Fitting an antibody to a Peribacillus thioredoxin family protein

A lysine on a loop of the target, a thioredoxin family protein from Peribacillus, pointed into a cluster of acidic side chains on an antibody Fv. The structures and binding effects described here were computed rather than measured, and may be mistaken.

Target sequence: MSIHSFSLEQLQQNILDNEIYGIYIYTPICGTCQVASKMLTVVESMLHELKVERIDLNFLPDLANHYKIESVPCFLLFENGTLKERIYAFQSVPDLYTKLNR

Starting antibody: VH: QVHLQQSGAELMKPGASVKISCKATGYTFTSYFIEWVKQRPGHGLEWLGEISPRSGRTHYNEKFKGKATFTTDTSSNTAYMQLSSLTSEDSAVYYCSRDDADRGMAYWGQGTSVTVSS VL: DIVMTQATPSIPVTPGESVSISCRSNKSLTDLLLNNRLYWFLQRPGQSPRLLIFRASNRFSGVPDRFSGSGSGTAFTLRISRVEAADVGIYFCLQQSWGSATFGAGTKLELK

Co-folded model of the target and the binder:
Amino acid sequence: MSIHSFSLEQLQQNILDNEIYGIYIYTPICGTCQVASKMLTVVESMLHELKVERIDLNFLPDLANHYKIESVPCFLLFENGTLKERIYAFQSVPDLYTKLNR
Amino acid sequence: QVHLQQSGAELMKPGASVKISCKATGYTFTSYFIEWVKQRPGHGLEWLGEISPRSGRTHYNEKFKGKATFTTDTSSNTAYMQLSSLTSEDSAVYYCSRDDADRGMAYWGQGTSVTVSS
Amino acid sequence: DIVMTQATPSIPVTPGESVSISCRSNKSLTDLLLNNRLYWFLQRPGQSPRLLIFRASNRFSGVPDRFSGSGSGTAFTLRISRVEAADVGIYFCLQQSWGSATFGAGTKLELK
């Protein structure tokens, strides 16, 4: 079993340590989150430099307030420590690839 | 480069309305909230509220509900703030700022002066 | 509601001195993830505010390392080592969360 122990401090350090970093935010009750996560897994296999942390929002509820997450699924793309994209629409693998290929 | 370009100074009469624009360039407009801030001469900064360009979702400082109204136009990457029923208390410089998530209000427009004459 | 207090409205300094600026809140700014949602800005005469410090202690890009932030909970300090003429202006603290933001009244730093 997997238990999320990430703190916001750890996430923020990871953002700073990587040239490109993603945070994928979901909840287990979110029906579209499973499909979006599968699309994201495909894109990750094509973008070797992209590291992604998947966060169940229930384990880090303050994360929604900190990043102003309006709904799930949500993907936050960081480049050189700076938020570049806040993605809620997971239309297709090619569309997602184009948005995340940095 | 991230840039927020605000509309020019406004000279207004009491009771009128004014609409201030904030045009964003150099980033994905729908990925960041826009914050609005008021500064009266000799006074500090007051947060007016914020808007999501993605959803149109707004939060207003309770003090300014009914005074300020936020909108966006994603086709032109522009945020707007309308001030209604102007009084001398509304004479101020108004700023837009991009909320940069972890970093807060990291990027600011140049400010728009609104002067309400009696 | 959160009230931000900067008790000192003005601090006269000589270039080369170090100075500390205080900011207090009536409620803890520490979230459940142990982050302090406190920010510091400088507004020079005739300019927009410029972000210096985010989350109490992190310098924003391009901010000289002579600026440092500290504190937690309800009490925060901005320290400026070796003050320069370009540091003149008004320093504001800010608490910010989703749907809420409050500035302190500001502390003016001015040359003697």

Numbering runs sequentially along each chain, and residues without a heavy-chain or light-chain label belong to the target. The lysine, Lys68, formed salt bridges with heavy-chain Glu35, Glu50 and Asp99. The heavy chain also met Glu70 and the strand from Thr82 to Arg86, while the light chain lay against helices bearing Leu8, Gln12 and Asp62. Each mutant was compared with the baseline, the best design up to that point.

The first mutant combined light-chain arginine 55 to tyrosine with light-chain tryptophan 98 to aspartate. The arginine had hydrogen-bonded to Gln12, and the tryptophan had covered Ala64, Asn65 and Lys68 through Glu70. The pair likely left complex formation unaffected. The tyrosine grazed His66 and the aspartate touched Asn65, while the antibody shifted and made new contacts with Thr82 and Leu83, perhaps offsetting the losses.

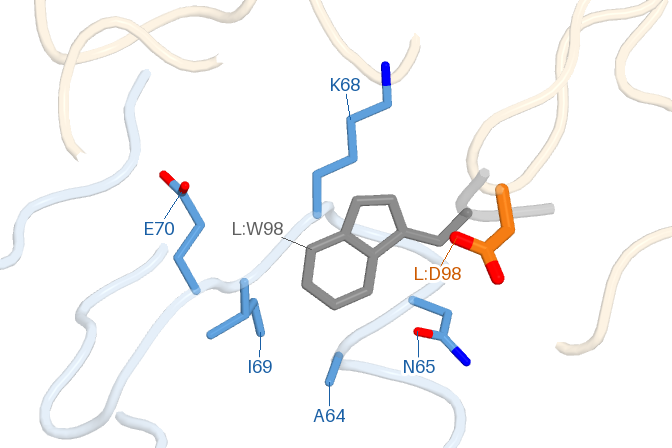
Light-chain tryptophan 98 (old, gray) to aspartate (new, orange), with target Ala64, Asn65 and Lys68 through Glu70 in blue. Dashes in these pictures mark polar contacts in a single prediction; a bond that most other predictions lack is treated as absent in the text.

Light-chain leucine 34, which had no steady contact, was changed to phenylalanine. This was predicted to be neutral for binding. The ring found no lasting partner either.

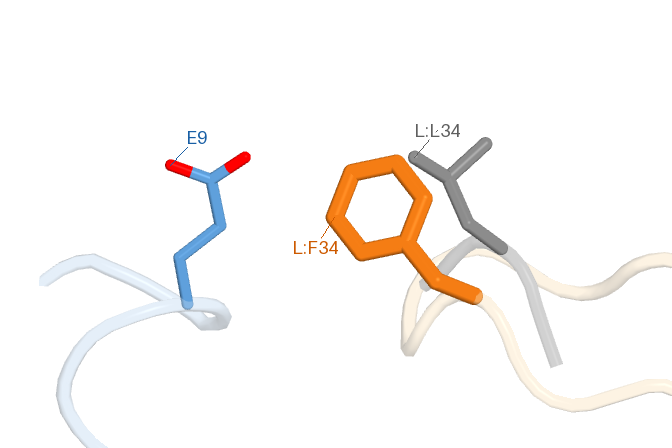
Light-chain leucine 34 to phenylalanine near Glu9, with the old antibody laid onto the new pose.

Heavy-chain arginine 103 to valine removed a CDR-H3 hydrogen bond to the Gly81 backbone. Predicted binding surpassed that of the baseline. The valine rested against Thr82, and light-chain Leu33 and Asn35 gained contact with His66. A compact side chain may have let the loops settle better. This mutant became the baseline.

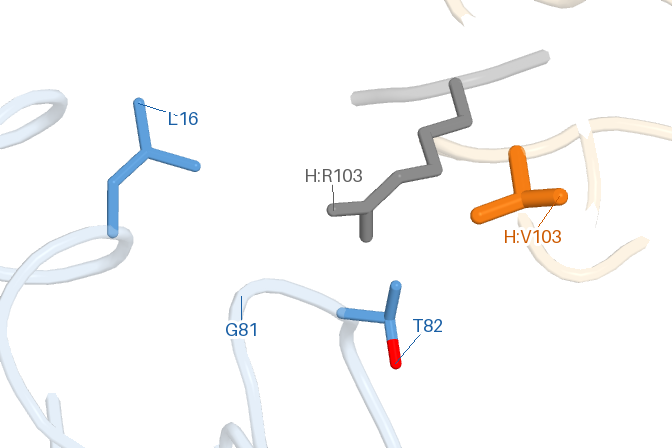
Heavy-chain arginine 103 to valine, with Leu16, Gly81 and Thr82.

Heavy-chain glutamate 50 to glutamine altered a CDR-H2 salt-bridge partner of Lys68. Modelled recognition of the target was far poorer, and no reliable complex emerged. Glutamine has nearly the same shape, so the missing negative charge was the probable cause.

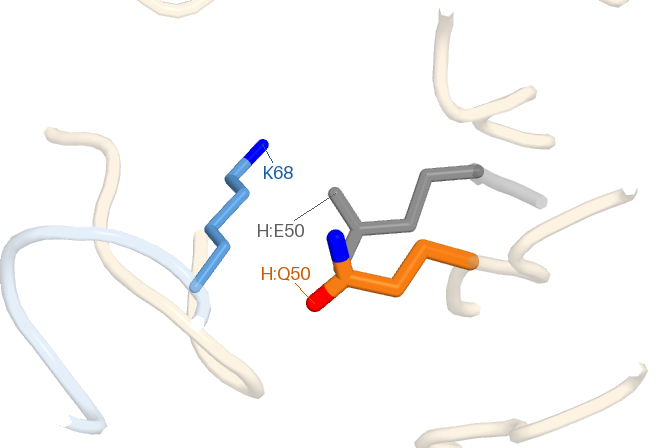
Heavy-chain glutamate 50 to glutamine, with Lys68.

Heavy-chain tyrosine 32, a CDR-H1 residue hydrogen-bonded to the Lys84 backbone, was changed to lysine. The mutant was expected to associate less readily than the baseline. Lysine kept that bond, but heavy-chain Thr28 and Ser31 lost bonds to Glu85 and Arg86, suggesting a poorer fit along the strand.

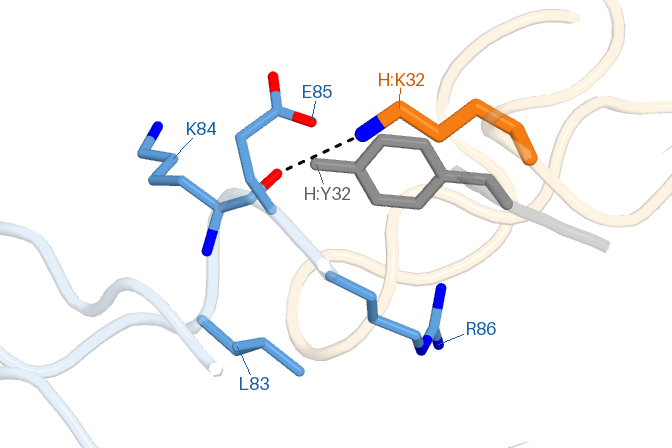
Heavy-chain tyrosine 32 to lysine, with Leu83 through Arg86.

Heavy-chain phenylalanine 33 to aspartate was paired with light-chain arginine 37 to tyrosine. The phenylalanine had lain against Lys68 and Glu70, and the arginine had hydrogen-bonded to His66. With both in place, predicted binding fell sharply, leaving no dependable pose. Repulsion between aspartate and Glu70 was plausible, but either replacement could have been responsible.

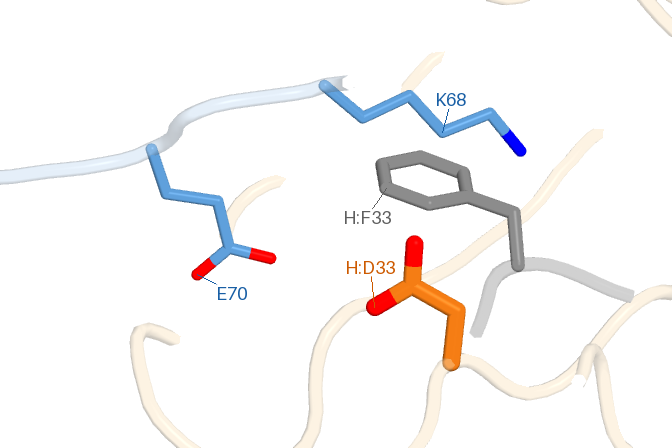
Heavy-chain phenylalanine 33 to aspartate, with Lys68 and Glu70.

Heavy-chain tyrosine 32 to alanine and phenylalanine 33 to tryptophan changed the neighbors that met the Lys84 backbone and the Lys68–Glu70 loop, respectively. Together they likely disfavored complex formation. Tryptophan preserved the loop contacts, whereas alanine lost the hydrogen bond and only brushed Arg86. That loss may have mattered, although the effects were not separated.

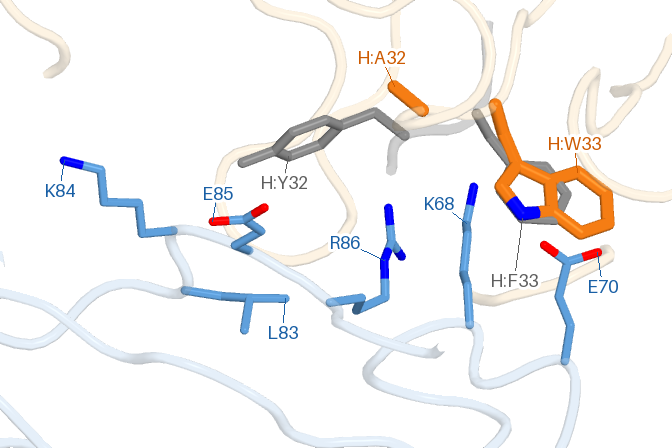
Heavy-chain tyrosine 32 to alanine and phenylalanine 33 to tryptophan, with Lys68, Glu70 and Leu83 through Arg86.

Heavy-chain tyrosine 32 to tryptophan again replaced the partner of the Lys84 backbone. It was predicted to be neutral for binding. The larger ring lay against Leu83 and Lys84, apparently making up in packing what it lost in hydrogen bonding.

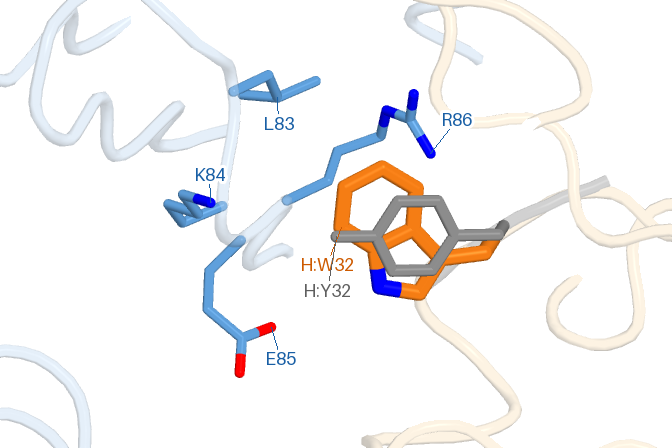
Heavy-chain tyrosine 32 to tryptophan, with Leu83 through Arg86.

Light-chain leucine 34, still without a steady partner, was changed to histidine. Computed binding resembled that of the baseline. Histidine also stayed clear of the target, which probably explained the indifference.

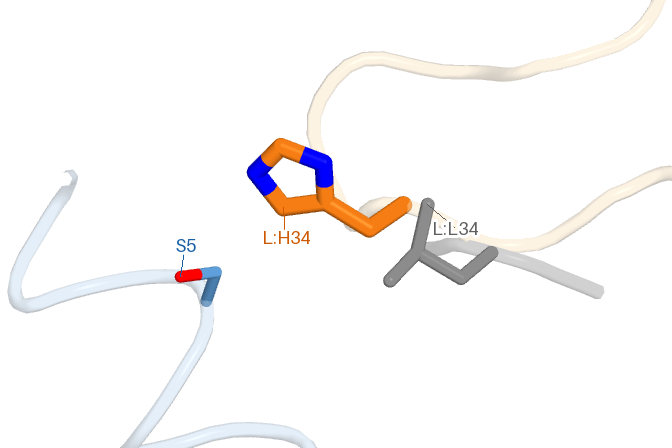
Light-chain leucine 34 to histidine, with Ser5.

Heavy-chain glutamate 50 to glutamine returned alongside light-chain aspartate 31 to asparagine. The glutamate had paired with Lys68, while the aspartate had grazed His66. Predicted recognition was much poorer, with no trustworthy complex. The glutamine had done as much alone, so little could be learned about the asparagine.

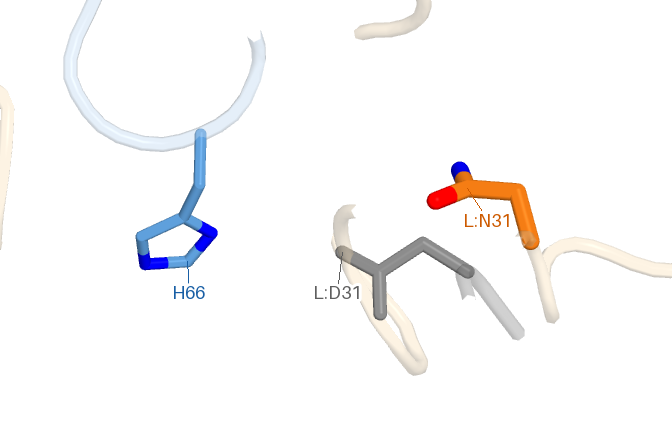
Light-chain aspartate 31 to asparagine near His66, with the mutant laid onto the baseline pose.

Heavy-chain aspartate 99 to tyrosine replaced another salt-bridge partner of Lys68. The mutant was expected to associate far less readily, and could not be placed with confidence. Tyrosine removed a charge and presumably crowded the lysine's pocket as well.

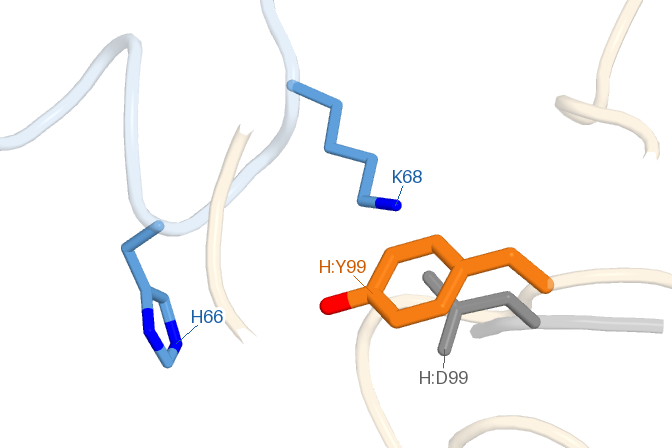
Heavy-chain aspartate 99 to tyrosine, with His66 and Lys68.

Heavy-chain serine 31, hydrogen-bonded to Arg86 through both backbone and side chain, was changed to tryptophan. Predicted binding fell steeply. The ring spread over Glu85, Arg86 and Ile87, but the hydroxyl's bond was gone, as was that between heavy-chain Thr28 and Glu85. Extra surface seemed a poor substitute for a close polar fit.

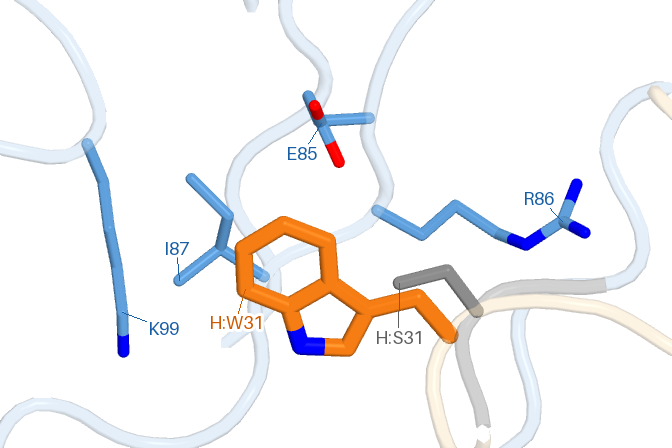
Heavy-chain serine 31 to tryptophan, with Glu85, Arg86, Ile87 and Lys99.

Heavy-chain serine 31 to alanine and serine 52 to lysine removed hydroxyls bonded to the Arg86 backbone and to Glu70, respectively. The combination likely disfavored complex formation strongly, and yielded no convincing pose. Lysine might have been too long for the space beside Glu70, despite its complementary charge, but neither replacement was tested alone.

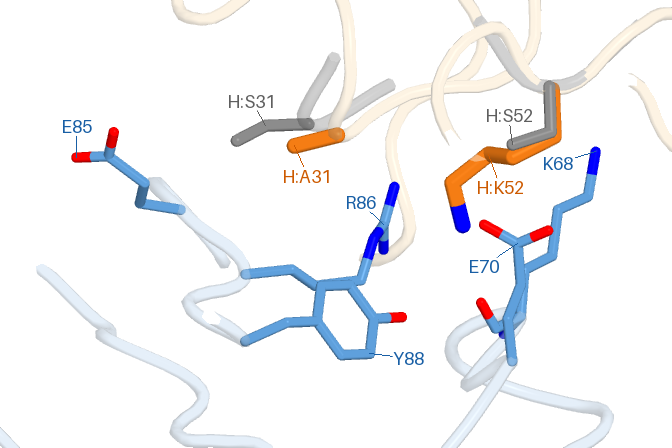
Heavy-chain serine 31 to alanine and serine 52 to lysine, laid onto the baseline pose, with Lys68, Glu70, Glu85, Arg86 and Tyr88.

Heavy-chain alanine 101 to valine was combined with light-chain leucine 34 to phenylalanine. The alanine had touched Tyr67, and the leucine had lacked steady contacts. The pair was predicted to be beneficial for binding. Valine reached Tyr67, Lys68 and Leu83, while phenylalanine now lay along Leu8, Glu9 and Gln12. Fuller packing probably helped, but credit could not be divided, since the phenylalanine's neutral result had come on an earlier baseline. Both replacements were carried forward.

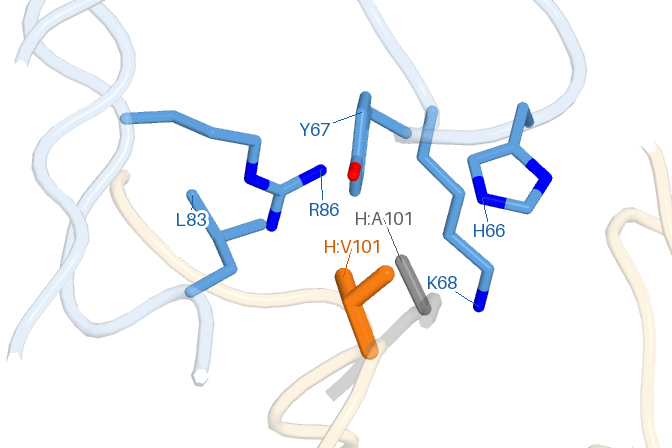
Heavy-chain alanine 101 to valine, with His66, Tyr67, Lys68, Leu83 and Arg86.

Light-chain arginine 55, by now hydrogen-bonded to Thr82 and the Gly81 backbone, was changed to isoleucine. Modelled binding trailed that of the baseline. Isoleucine made no steady contact, probably being too short and nonpolar to serve these newer partners.

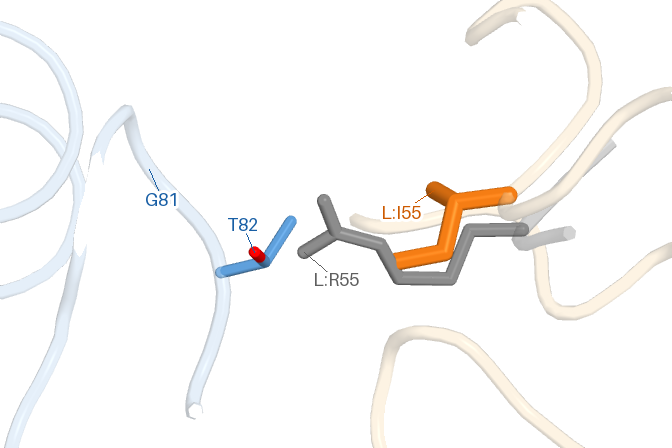
Light-chain arginine 55 to isoleucine, with Gly81 and Thr82.

Heavy-chain serine 55 to glycine accompanied light-chain arginine 55 to lysine. The serine had bonded to Glu70, and the arginine to Gly81 and Thr82. Predicted recognition was far poorer. Glycine only skimmed Glu70 and lysine scarcely reached Gly81, while light-chain Arg37 lost its bonds to His66. Retaining a positive charge did not preserve the arginine's bonds, though the glycine may have shared the blame.

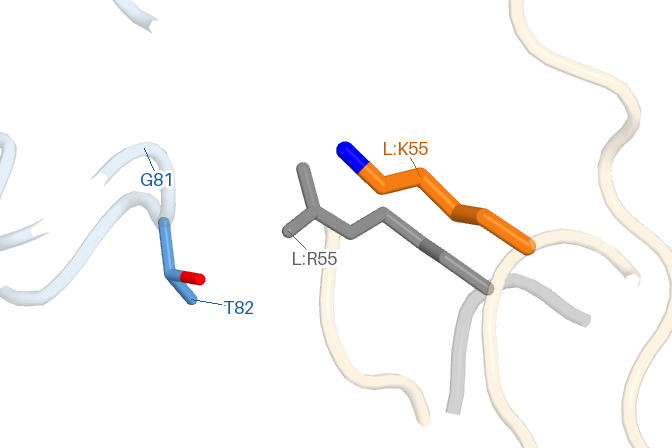
Light-chain arginine 55 to lysine, with Gly81 and Thr82.

Heavy-chain valine 103, now in only light contact with Thr82, was changed to proline. The mutant was expected to associate much less readily. Proline had no lasting contact, and light-chain Leu32 and Arg37 loosened their hold on His66. The valine's small contact hardly explained so large an effect, so proline may have distorted the CDR-H3 backbone.

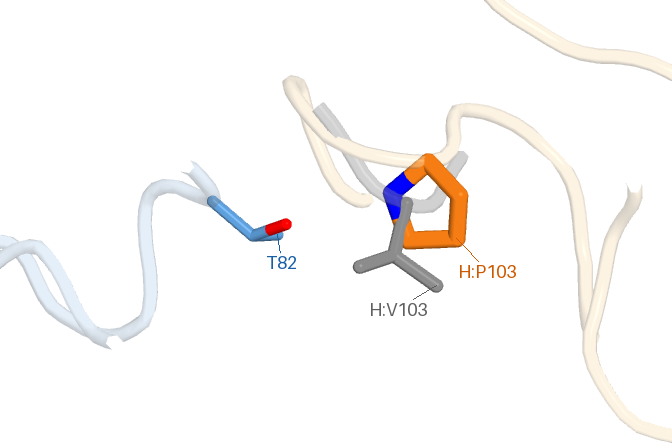
Heavy-chain valine 103 to proline, with Thr82.

Heavy-chain tyrosine 32, which in this baseline merely brushed Lys84 and Arg86, was changed to arginine. Predicted binding rose. Arginine hydrogen-bonded to the Lys84 backbone and formed a salt bridge with Glu85. Its long, forked side chain could apparently serve both partners, which lysine had not done on an earlier baseline. The replacement was kept.

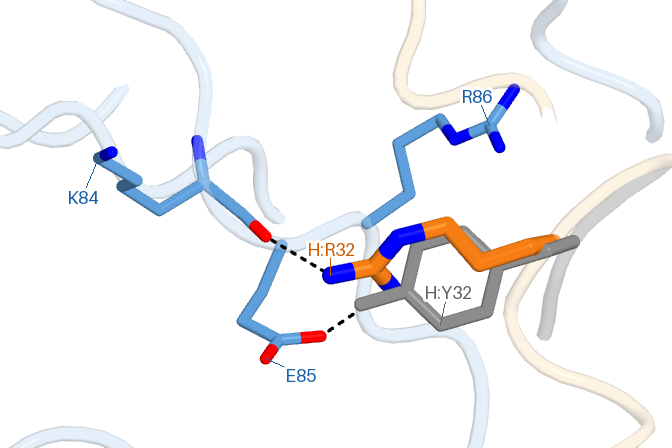
Heavy-chain tyrosine 32 to arginine, with Lys84, Glu85 and Arg86.

This mutant was the best overall, with a confidently modelled interface and predicted binding far better than at the start. It carried heavy-chain Arg32, Val101 and Val103, and light-chain Phe34.

Final antibody: VH: QVHLQQSGAELMKPGASVKISCKATGYTFTSRFIEWVKQRPGHGLEWLGEISPRSGRTHYNEKFKGKATFTTDTSSNTAYMQLSSLTSEDSAVYYCSRDDVDVGMAYWGQGTSVTVSS VL: DIVMTQATPSIPVTPGESVSISCRSNKSLTDLLFNNRLYWFLQRPGQSPRLLIFRASNRFSGVPDRFSGSGSGTAFTLRISRVEAADVGIYFCLQQSWGSATFGAGTKLELK

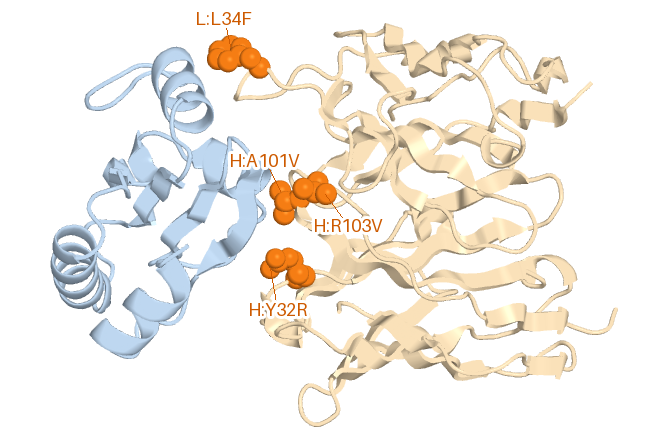
The final complex, with the target pale blue, the antibody pale orange and the replaced side chains as orange spheres.

The predictions favored, above all, an acidic pocket for Lys68, formed by heavy-chain Glu35, Glu50 and Asp99 and flanked by aromatic heavy-chain Phe33. Glu70 was best met by small hydroxyl side chains at heavy-chain 52 and 55, although that evidence came from double mutants. Along the strand, the models preferred serine at heavy-chain 31 and arginines at heavy-chain 32 and light-chain 55, reaching Lys84 and Glu85, and Gly81 and Thr82, respectively. They also favored valine at heavy-chain 103 and, as a pair, valine at heavy-chain 101 against Tyr67 and Leu83 with phenylalanine at light-chain 34 against the Leu8 helix. The changes to avoid, by these predictions, were removing charge around Lys68, adding bulk at heavy-chain 31, putting proline at heavy-chain 103, and assuming that lysine could stand in for arginine.